# A nanobody interface with a DUF2384 domain-containing protein

The target is a bacterial DUF2384 domain-containing protein.

Target sequence: MAWRVVEHQDQVWKVSVAAERCANMTLWQLVLAFRSAGPESTAFWKPYPLQSSSKSSLFAEAERISDDRIAELLAEHVD

Starting nanobody, numbered sequentially along the chain: QVQLVETGGGLVQAGGSLRLSCAASGSTSGIRVMGWFRQAPGKEREFVATISWRRGRTYYADSVKGRFTISRDNGKNMVYLQMHSLKPEDTAIYYCAAFVRRGEGSPRTDEYWGQGTQVTVSS

Predicted structure:
């Protein structure tokens, strides 16, 4: 299920959130996964500089990331 | 605030053709992309094809490339999926989707879905 959906240059991208354990094993690092509505091979992921001691807190904090910031990260990768 | 109604599904023999239609109504001025997705029993909904509203750019799943064609009629707020060379593997409920901008200038869209139309391809 997509966390957010953004349109970039006539293509729809579904953006999901995930958590990755930091090396110190006490924190979770936010990861953004981008997947176009097109072929399955068009996907990538990107760590976001947001960490938290629990997954639920991490995802709650992620809701404050602006839509423009998400679109900017997408554009940086695909342009 | 966008309503989508699919028509054109049915039972067809392998190798046959069908044309699906999707009518969009309501607050349609914000539509950025429309498309078709499908779901077979026991599987997740999968991408089939999309078309961008302003420029008409199309994208297709590899499994349907060369057999299916998506098109639009902006004046009628219609999107079509022409399907040729149908295979039993194409059997699924086909859903029309619209991706509508959240606000002026926003890169974010909301998804709207139709109720689906059944396509059954017999061998």
């Amino acid at each position: 299920m997509a966390w957010r959906v953004v349109e970039h240059q006539d293509q729809v991208w579904k953006v999901s959130v995930a958590a990755e354990r930091c090396a110190n094993m006490t924190l979770w690092q936010l990861v953004l996964a981008f997947r176009s509505a097109g072929p399955e091979s068009t996907a990538f992921w990107k760590p976001y500089p947001l960490q938290s001691s629990s997954k639920s807190s991490l995802f709650a904090e992620a809701e404050r990331i602006s839509d423009d910031r998400i679109a900017e990260l997408l554009a940086e990768h695909v342009d | 605030q966008v309503q989508l109604v699919e028509t054109g599904g049915g039972l067809v023999q392998a190798g046959g053709s069908l044309r699906l239609s999707c009518a969009a109504s309501g607050s349609t001025s914000g539509i950025r992309v429309m498309g078709w997705f499908r779901q077979a029993p026991g599987k997740e909904r999968e991408f089939v094809a999309t078309i961008s509203w302003r420029r008409g750019r199309t994208y297709y799943a590899d499994s349907v490339k060369g057999r299916f064609t998506i098109s639009r009629d902006n004046g009628k707020n219609m999107v079509y999926l022409q399907m040729h060379s149908l295979k039993p593997e194409d059997t699924a409920i086909y859903y029309c989707a619209a991706f509508v901008r959240r606000g002026e200038g926003s890169p974010r869209t909301d998804e709207y879905w139709g109720q689906g139309t059944q396509v059954t391809v017999s061998s």

Every structure and outcome here comes from a computed prediction, and no affinity has been measured.

## Contacts from CDR3 and CDR2

The first mutant carries R108->K in the binder's CDR3, where the arginine forms a salt bridge with target D67 and lies against target R4 despite their shared charge. Predicted affinity is far lower than for the starting design, which is kept. The lysine version cannot be placed on the target with confidence, so there are no reliable contacts to interpret. Since both residues are positive, charge alone is probably not enough here.

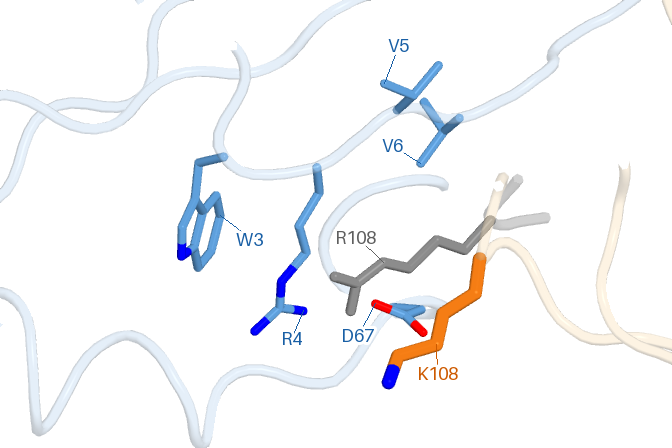
R108->K is overlaid on the earlier design's pose, with the old side chain gray, the new one orange and target W3, R4, V5, V6 and D67 blue. Each close-up shows one of several predicted models, with close polar atoms joined by dashes; the description keeps to bonds found in a majority of the models.

In CDR2, Y59->S replaces a tyrosine that rests against target Q11. Predicted affinity is about the same, and the tyrosine stays. The serine hydrogen bonds to Q11 and touches target P39, while binder R57 gains a hydrogen bond to the backbone of target Q9. These contacts may roughly make up for the missing ring.

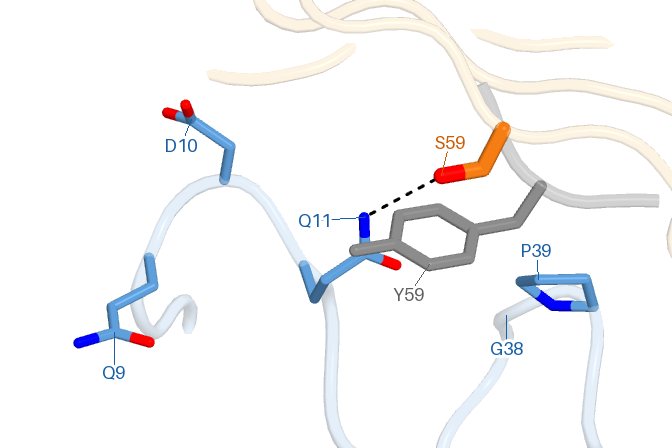
Y59->S is shown with target Q9, D10, Q11 and P39.

Back in CDR3, R108->H puts histidine in place of the arginine paired with target D67. The swap is predicted to diminish binding greatly and is dropped. Histidine still touches target R4 and D67 and hydrogen bonds to the backbone of V5, but the salt bridge is gone. Elsewhere, binder E111 gains a salt bridge with target K14, while binder R55 and P107 lose their packing against D10 and D67, respectively. A short, mostly neutral side chain is likely a poor partner for D67.

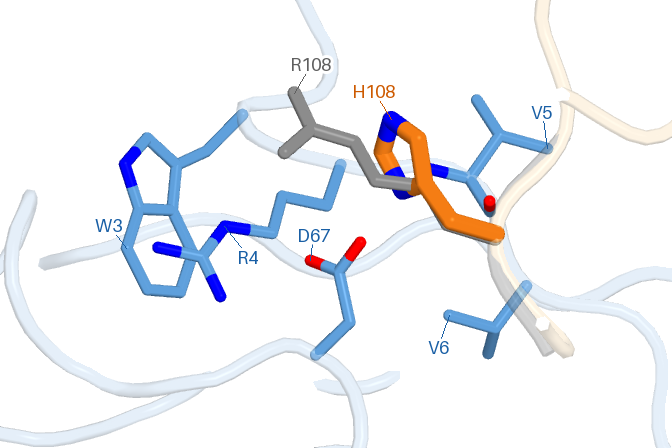
R108->H appears beside target R4, V5, V6 and D67.

The swap S52->K lengthens a small CDR2 residue that sits against target D10. Predicted affinity falls steeply, leaving the starting sequence as the best design so far. No dependable binding arrangement emerges for this mutant. Lysine could in principle pair with the aspartate, but there may be too little room for it where the serine fits.

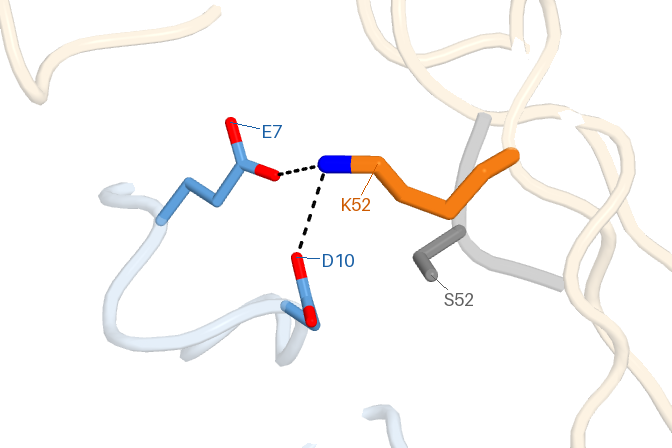
S52->K is drawn near target E7 and D10.

## Around target D10, Q11 and V12

In CDR3, F99->W enlarges the aromatic residue that touches target V12. This is expected to enhance affinity, and the mutant becomes the best design so far. Tryptophan keeps the V12 contact, binder T109 gains a hydrogen bond to the backbone of target V5, and binder E111 forms a salt bridge with target K14. The larger ring may cover the valine better and settle the rest of the loop against the target.

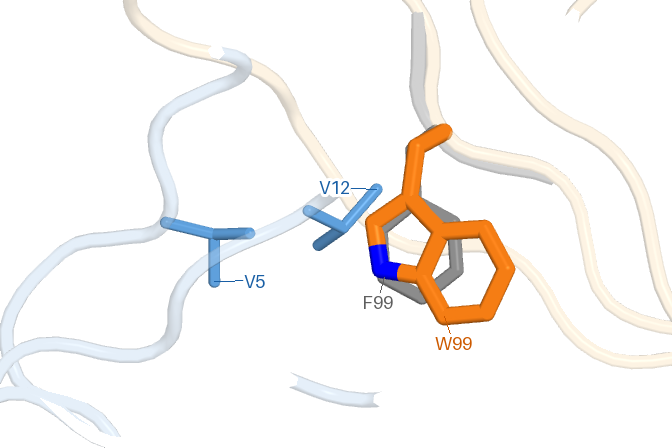
F99->W is shown with target V5 and V12.

With W99 in place, R55->D reverses the charge of a CDR2 arginine that leans on target D10 and forms a salt bridge with it. The swap is predicted to destabilize the complex and is not kept. The new aspartate lies close to D10, and binder R57 loses its contact there. Binder R54 picks up a salt bridge with D10, but that apparently does not offset having negative charges side by side.

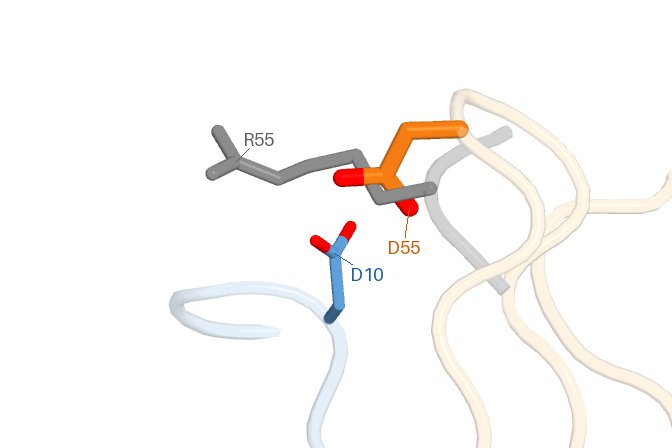
R55->D is drawn next to target D10.

Y59->F removes the hydroxyl from the CDR2 tyrosine, which in the best design so far touches target Q11 and P39. Predicted affinity rises, and F59 is carried forward with W99. Phenylalanine keeps those contacts and also reaches target D10, while binder R55 stops packing against D10 but retains its salt bridge. Given that serine made little difference here, a ring is evidently optional, though one without a hydroxyl may sit more snugly on this surface.

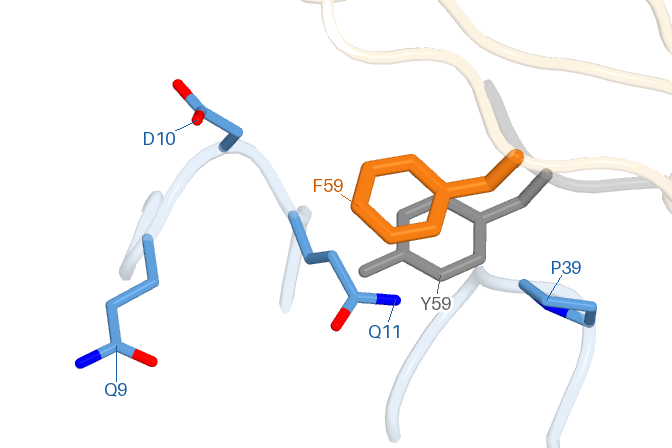
Y59->F appears among target Q9, D10, Q11 and P39.

The next mutant, W99->Y, places a different aromatic residue at the CDR3 position over target V12. Predicted affinity is essentially unchanged, so W99 remains. Tyrosine touches target V5 as well as V12. Binder R57 gains a hydrogen bond to the Q9 backbone, while the side chain of binder T109 loses its bond to the V5 backbone. The gains and losses may cancel, and either ring seems to suit this nonpolar patch.

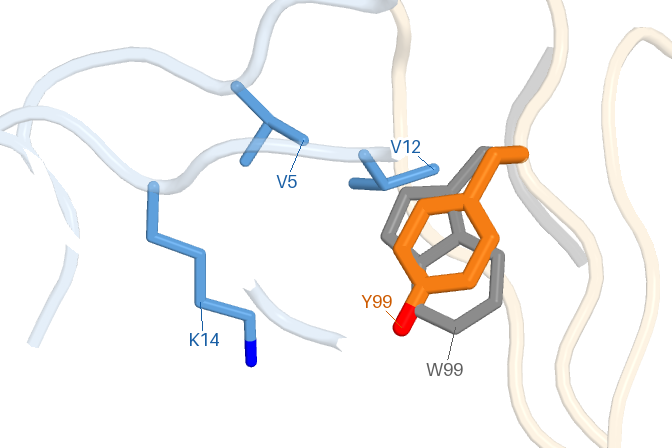
W99->Y is shown with target V5, V12 and K14.

## CDR3 along the target's strand and helix

T109->S takes a methyl group off a CDR3 threonine that hydrogen bonds to the backbone of target V5 through both its own backbone and its side chain. The swap is expected to reduce affinity and is set aside. Serine keeps only the bond between backbones. The lost side-chain bond could be responsible, as could the smaller nonpolar surface, and this mutant alone cannot separate the two.

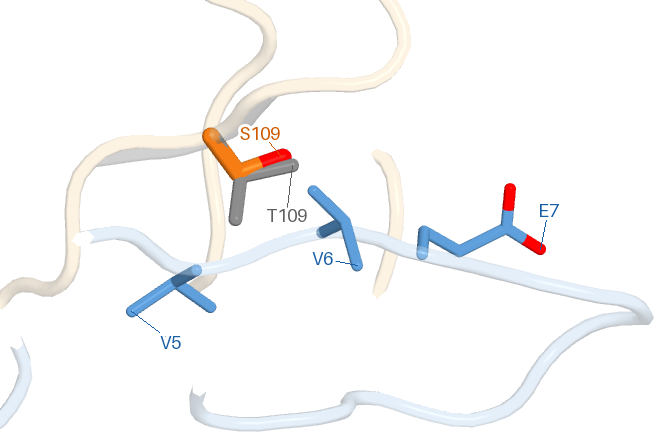
T109->S is drawn alongside target V5, V6 and E7.

At the same position, T109->L exchanges the threonine, whose hydroxyl bonds to the V5 backbone, for a larger, nonpolar residue. This is predicted to boost binding, and L109 joins F59 and W99 in the best design so far. Leucine preserves the bond between backbones and lies along target V5, V6 and E7, while binder R57 gains a hydrogen bond to the Q9 backbone. Taken with the serine result, this suggests that covering the strand matters more than offering it a hydroxyl.

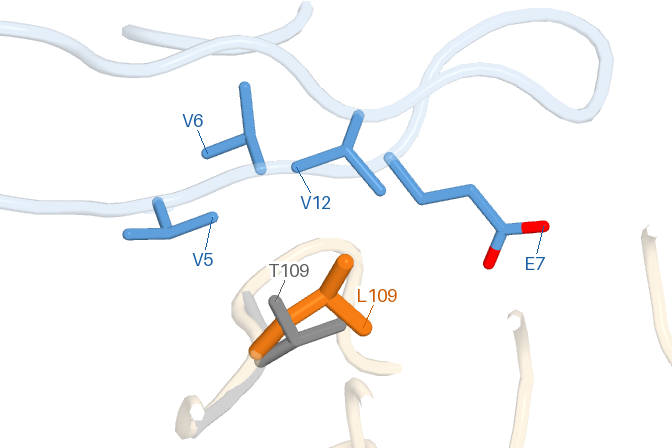
T109->L is shown with target V5, V6, E7 and V12.

Next door, R108->E reverses the charge of the binder arginine that sits near target R4 and pairs with D67. Predicted affinity falls sharply, and the arginine is retained. Glutamate still touches both target residues, but it brings a negative charge up to D67 where the salt bridge used to be. Any relief from repulsion with R4 appears small beside that cost.

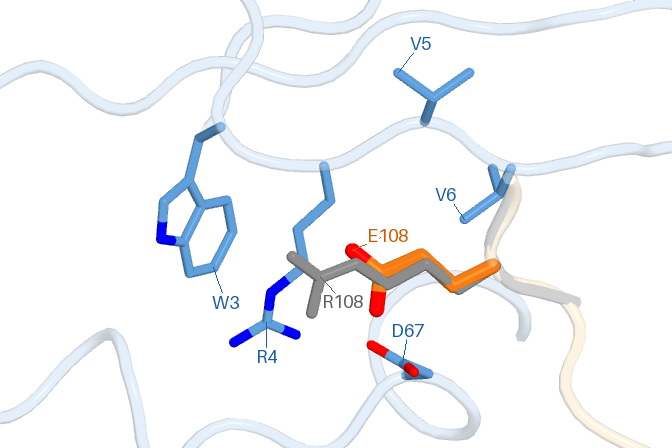
R108->E appears with target W3, R4, V5, V6 and D67.

P107->G removes a CDR3 proline that nestles against D67, D68 and A71 on the target's helix, while its backbone hydrogen bonds to that of target E7. Predicted affinity is lower, so the proline stays. Glycine only grazes target V5, V6, E7 and D67, and the backbone bond is lost. The proline ring probably supplies both a surface for the helix and stiffness for the loop, and glycine offers neither.

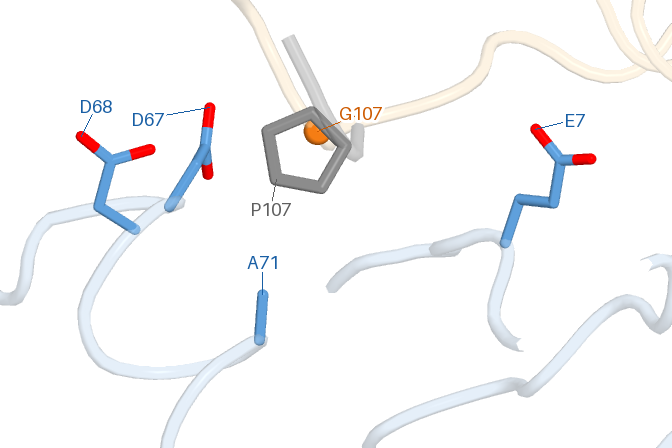
P107->G is drawn with target E7, D67, D68 and A71.

P107->F puts a large aromatic side chain where that proline meets the target's helix. It is predicted to diminish binding and is not adopted. The backbone bond to target E7 survives, but on the helix only A71 remains in contact. Nonpolar bulk apparently cannot reproduce the compact fit of proline against D67 and D68.

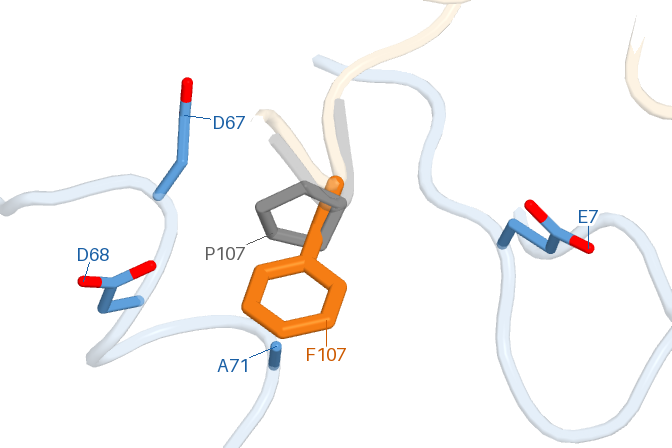
P107->F is shown near target E7, D67, D68 and A71.

With P107->R, a positive residue takes the place of the proline next to target A71 and the acidic D67 and D68. The swap is expected to reduce affinity, and the best design so far is unchanged. Like phenylalanine, arginine keeps the E7 backbone bond and touches A71. It forms no salt bridge with either aspartate, which suggests that its charged tip is poorly placed to use them.

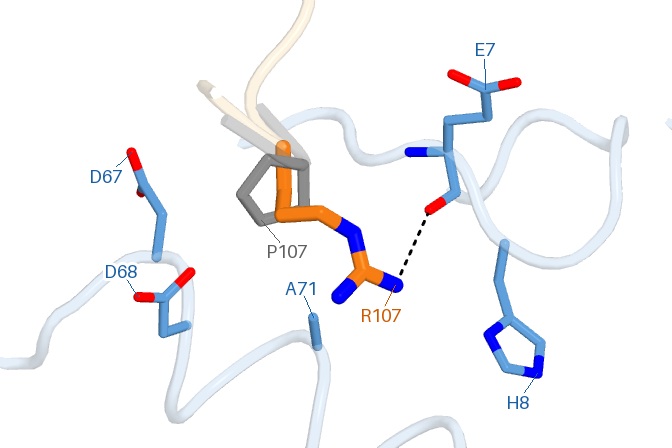
P107->R appears beside target E7, H8, D67, D68 and A71.

## Around target D10, D67 and D68

In CDR2, R57->K replaces an arginine that touches target D10 and hydrogen bonds to the backbone of Q9. Predicted affinity holds about level, and R57 is kept. Lysine maintains the D10 contact without the Q9 bond. That bond comes and goes across the mutants and probably contributes little.

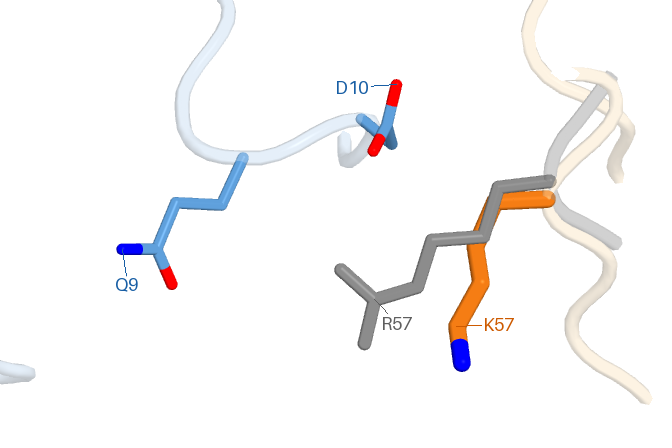
R57->K is drawn with target Q9 and D10.

R108->K returns, now in a binder carrying Y59->F/F99->W/T109->L, where the arginine still touches target R4 and pairs with D67. The swap is predicted to destabilize the complex severely and is rejected. Lysine touches D67 but makes no salt bridge and loses the R4 contact. Together with the histidine and glutamate results, this points to a need for arginine's reach and its flat, charged guanidinium group.

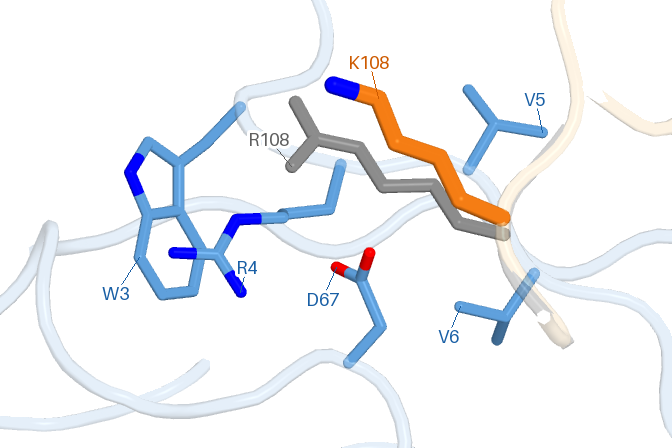
R108->K is shown among target W3, R4, V5, V6 and D67.

S106->Y enlarges a CDR3 serine that makes only glancing contact with target D67. Predicted affinity is much lower, and the serine stays. Tyrosine gains a hydrogen bond to D67, but the binder's neighboring P107 loses its backbone bond to target E7 and its contact with D68. The bulky ring likely shifts the loop, costing more than the new bond returns.

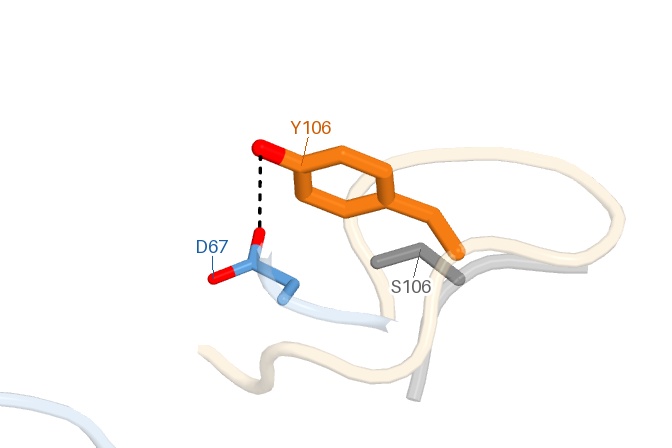
S106->Y is drawn next to target D67.

R55->K keeps a positive charge at the CDR2 position that forms a salt bridge with target D10. There is no appreciable change in predicted affinity, so R55 remains. Lysine makes the same salt bridge. Considering the earlier aspartate result, the sign of the charge seems to matter more here than the shape of the side chain, in contrast to position 108.

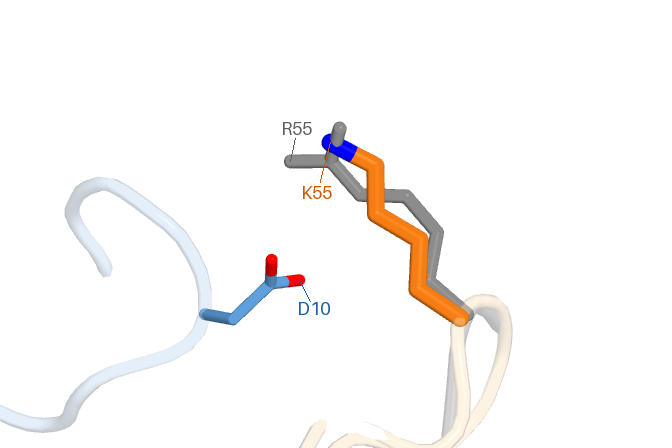
R55->K appears with target D10.

P107->E introduces an acid in place of the CDR3 proline that contacts target D67, D68 and A71 and bonds to the E7 backbone. Predicted affinity falls, and the swap is discarded. Glutamate touches the same helix residues, but it loses the backbone bond and places its charge close to D68. Repulsion may add to the penalty, although the loss of proline's compact, rigid ring is what all the swaps at this position share.

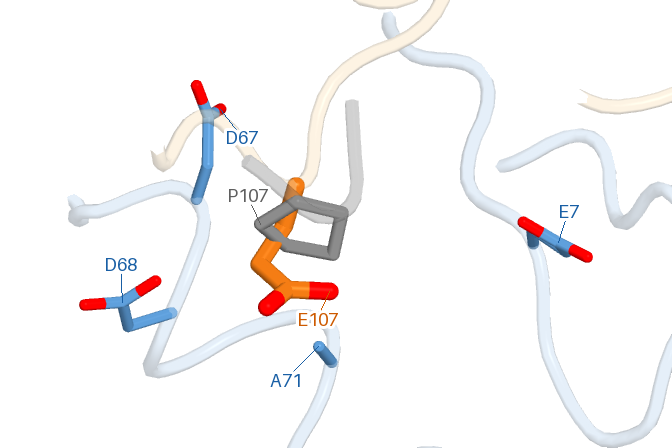
P107->E is shown with target E7, D67, D68 and A71.

## The whole interface

The best design overall carries Y59->F/F99->W/T109->L. Its predicted affinity is far higher than that of the starting nanobody, and its interface is modelled with confidence.

Final sequence: QVQLVETGGGLVQAGGSLRLSCAASGSTSGIRVMGWFRQAPGKEREFVATISWRRGRTFYADSVKGRFTISRDNGKNMVYLQMHSLKPEDTAIYYCAAWVRRGEGSPRLDEYWGQGTQVTVSS

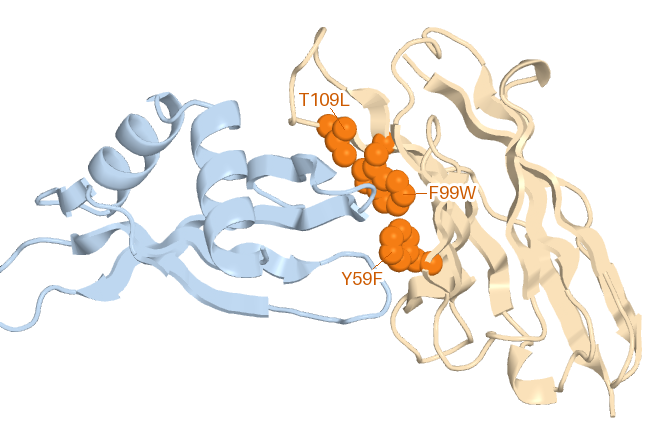
The final complex is shown with the target pale blue, the binder pale orange and the side chains from Y59->F/F99->W/T109->L as orange spheres.

The predictions favor a CDR3 that pairs its backbone with the target's strand at V5 and E7 while reaching the helix at D67. That calls for proline at binder position 107 and, above all, arginine at 108, with serine preferred to a bulky tyrosine at 106. Predicted gains come from largely nonpolar side chains: leucine at 109 along the strand, tryptophan at 99 over V12 (where tyrosine does about as well), and phenylalanine at CDR2 position 59 against D10, Q11 and P39.

Around target D10, the predictions favor keeping the small serine at binder position 52 and accept either arginine or lysine at 55 and 57. The modelled interface also includes salt bridges from binder R32 to target E7 and binder E111 to target K14, plus contacts from binder V33 to V12 and binder F47 to G38 and P39, though no swap tests these positions.

The changes to avoid, as far as the predictions go, are acidic residues facing target D10, D67 or D68, large side chains at binder positions 52 and 106, a smaller residue at 109, and replacements for P107 or R108, even one as conservative as lysine for arginine.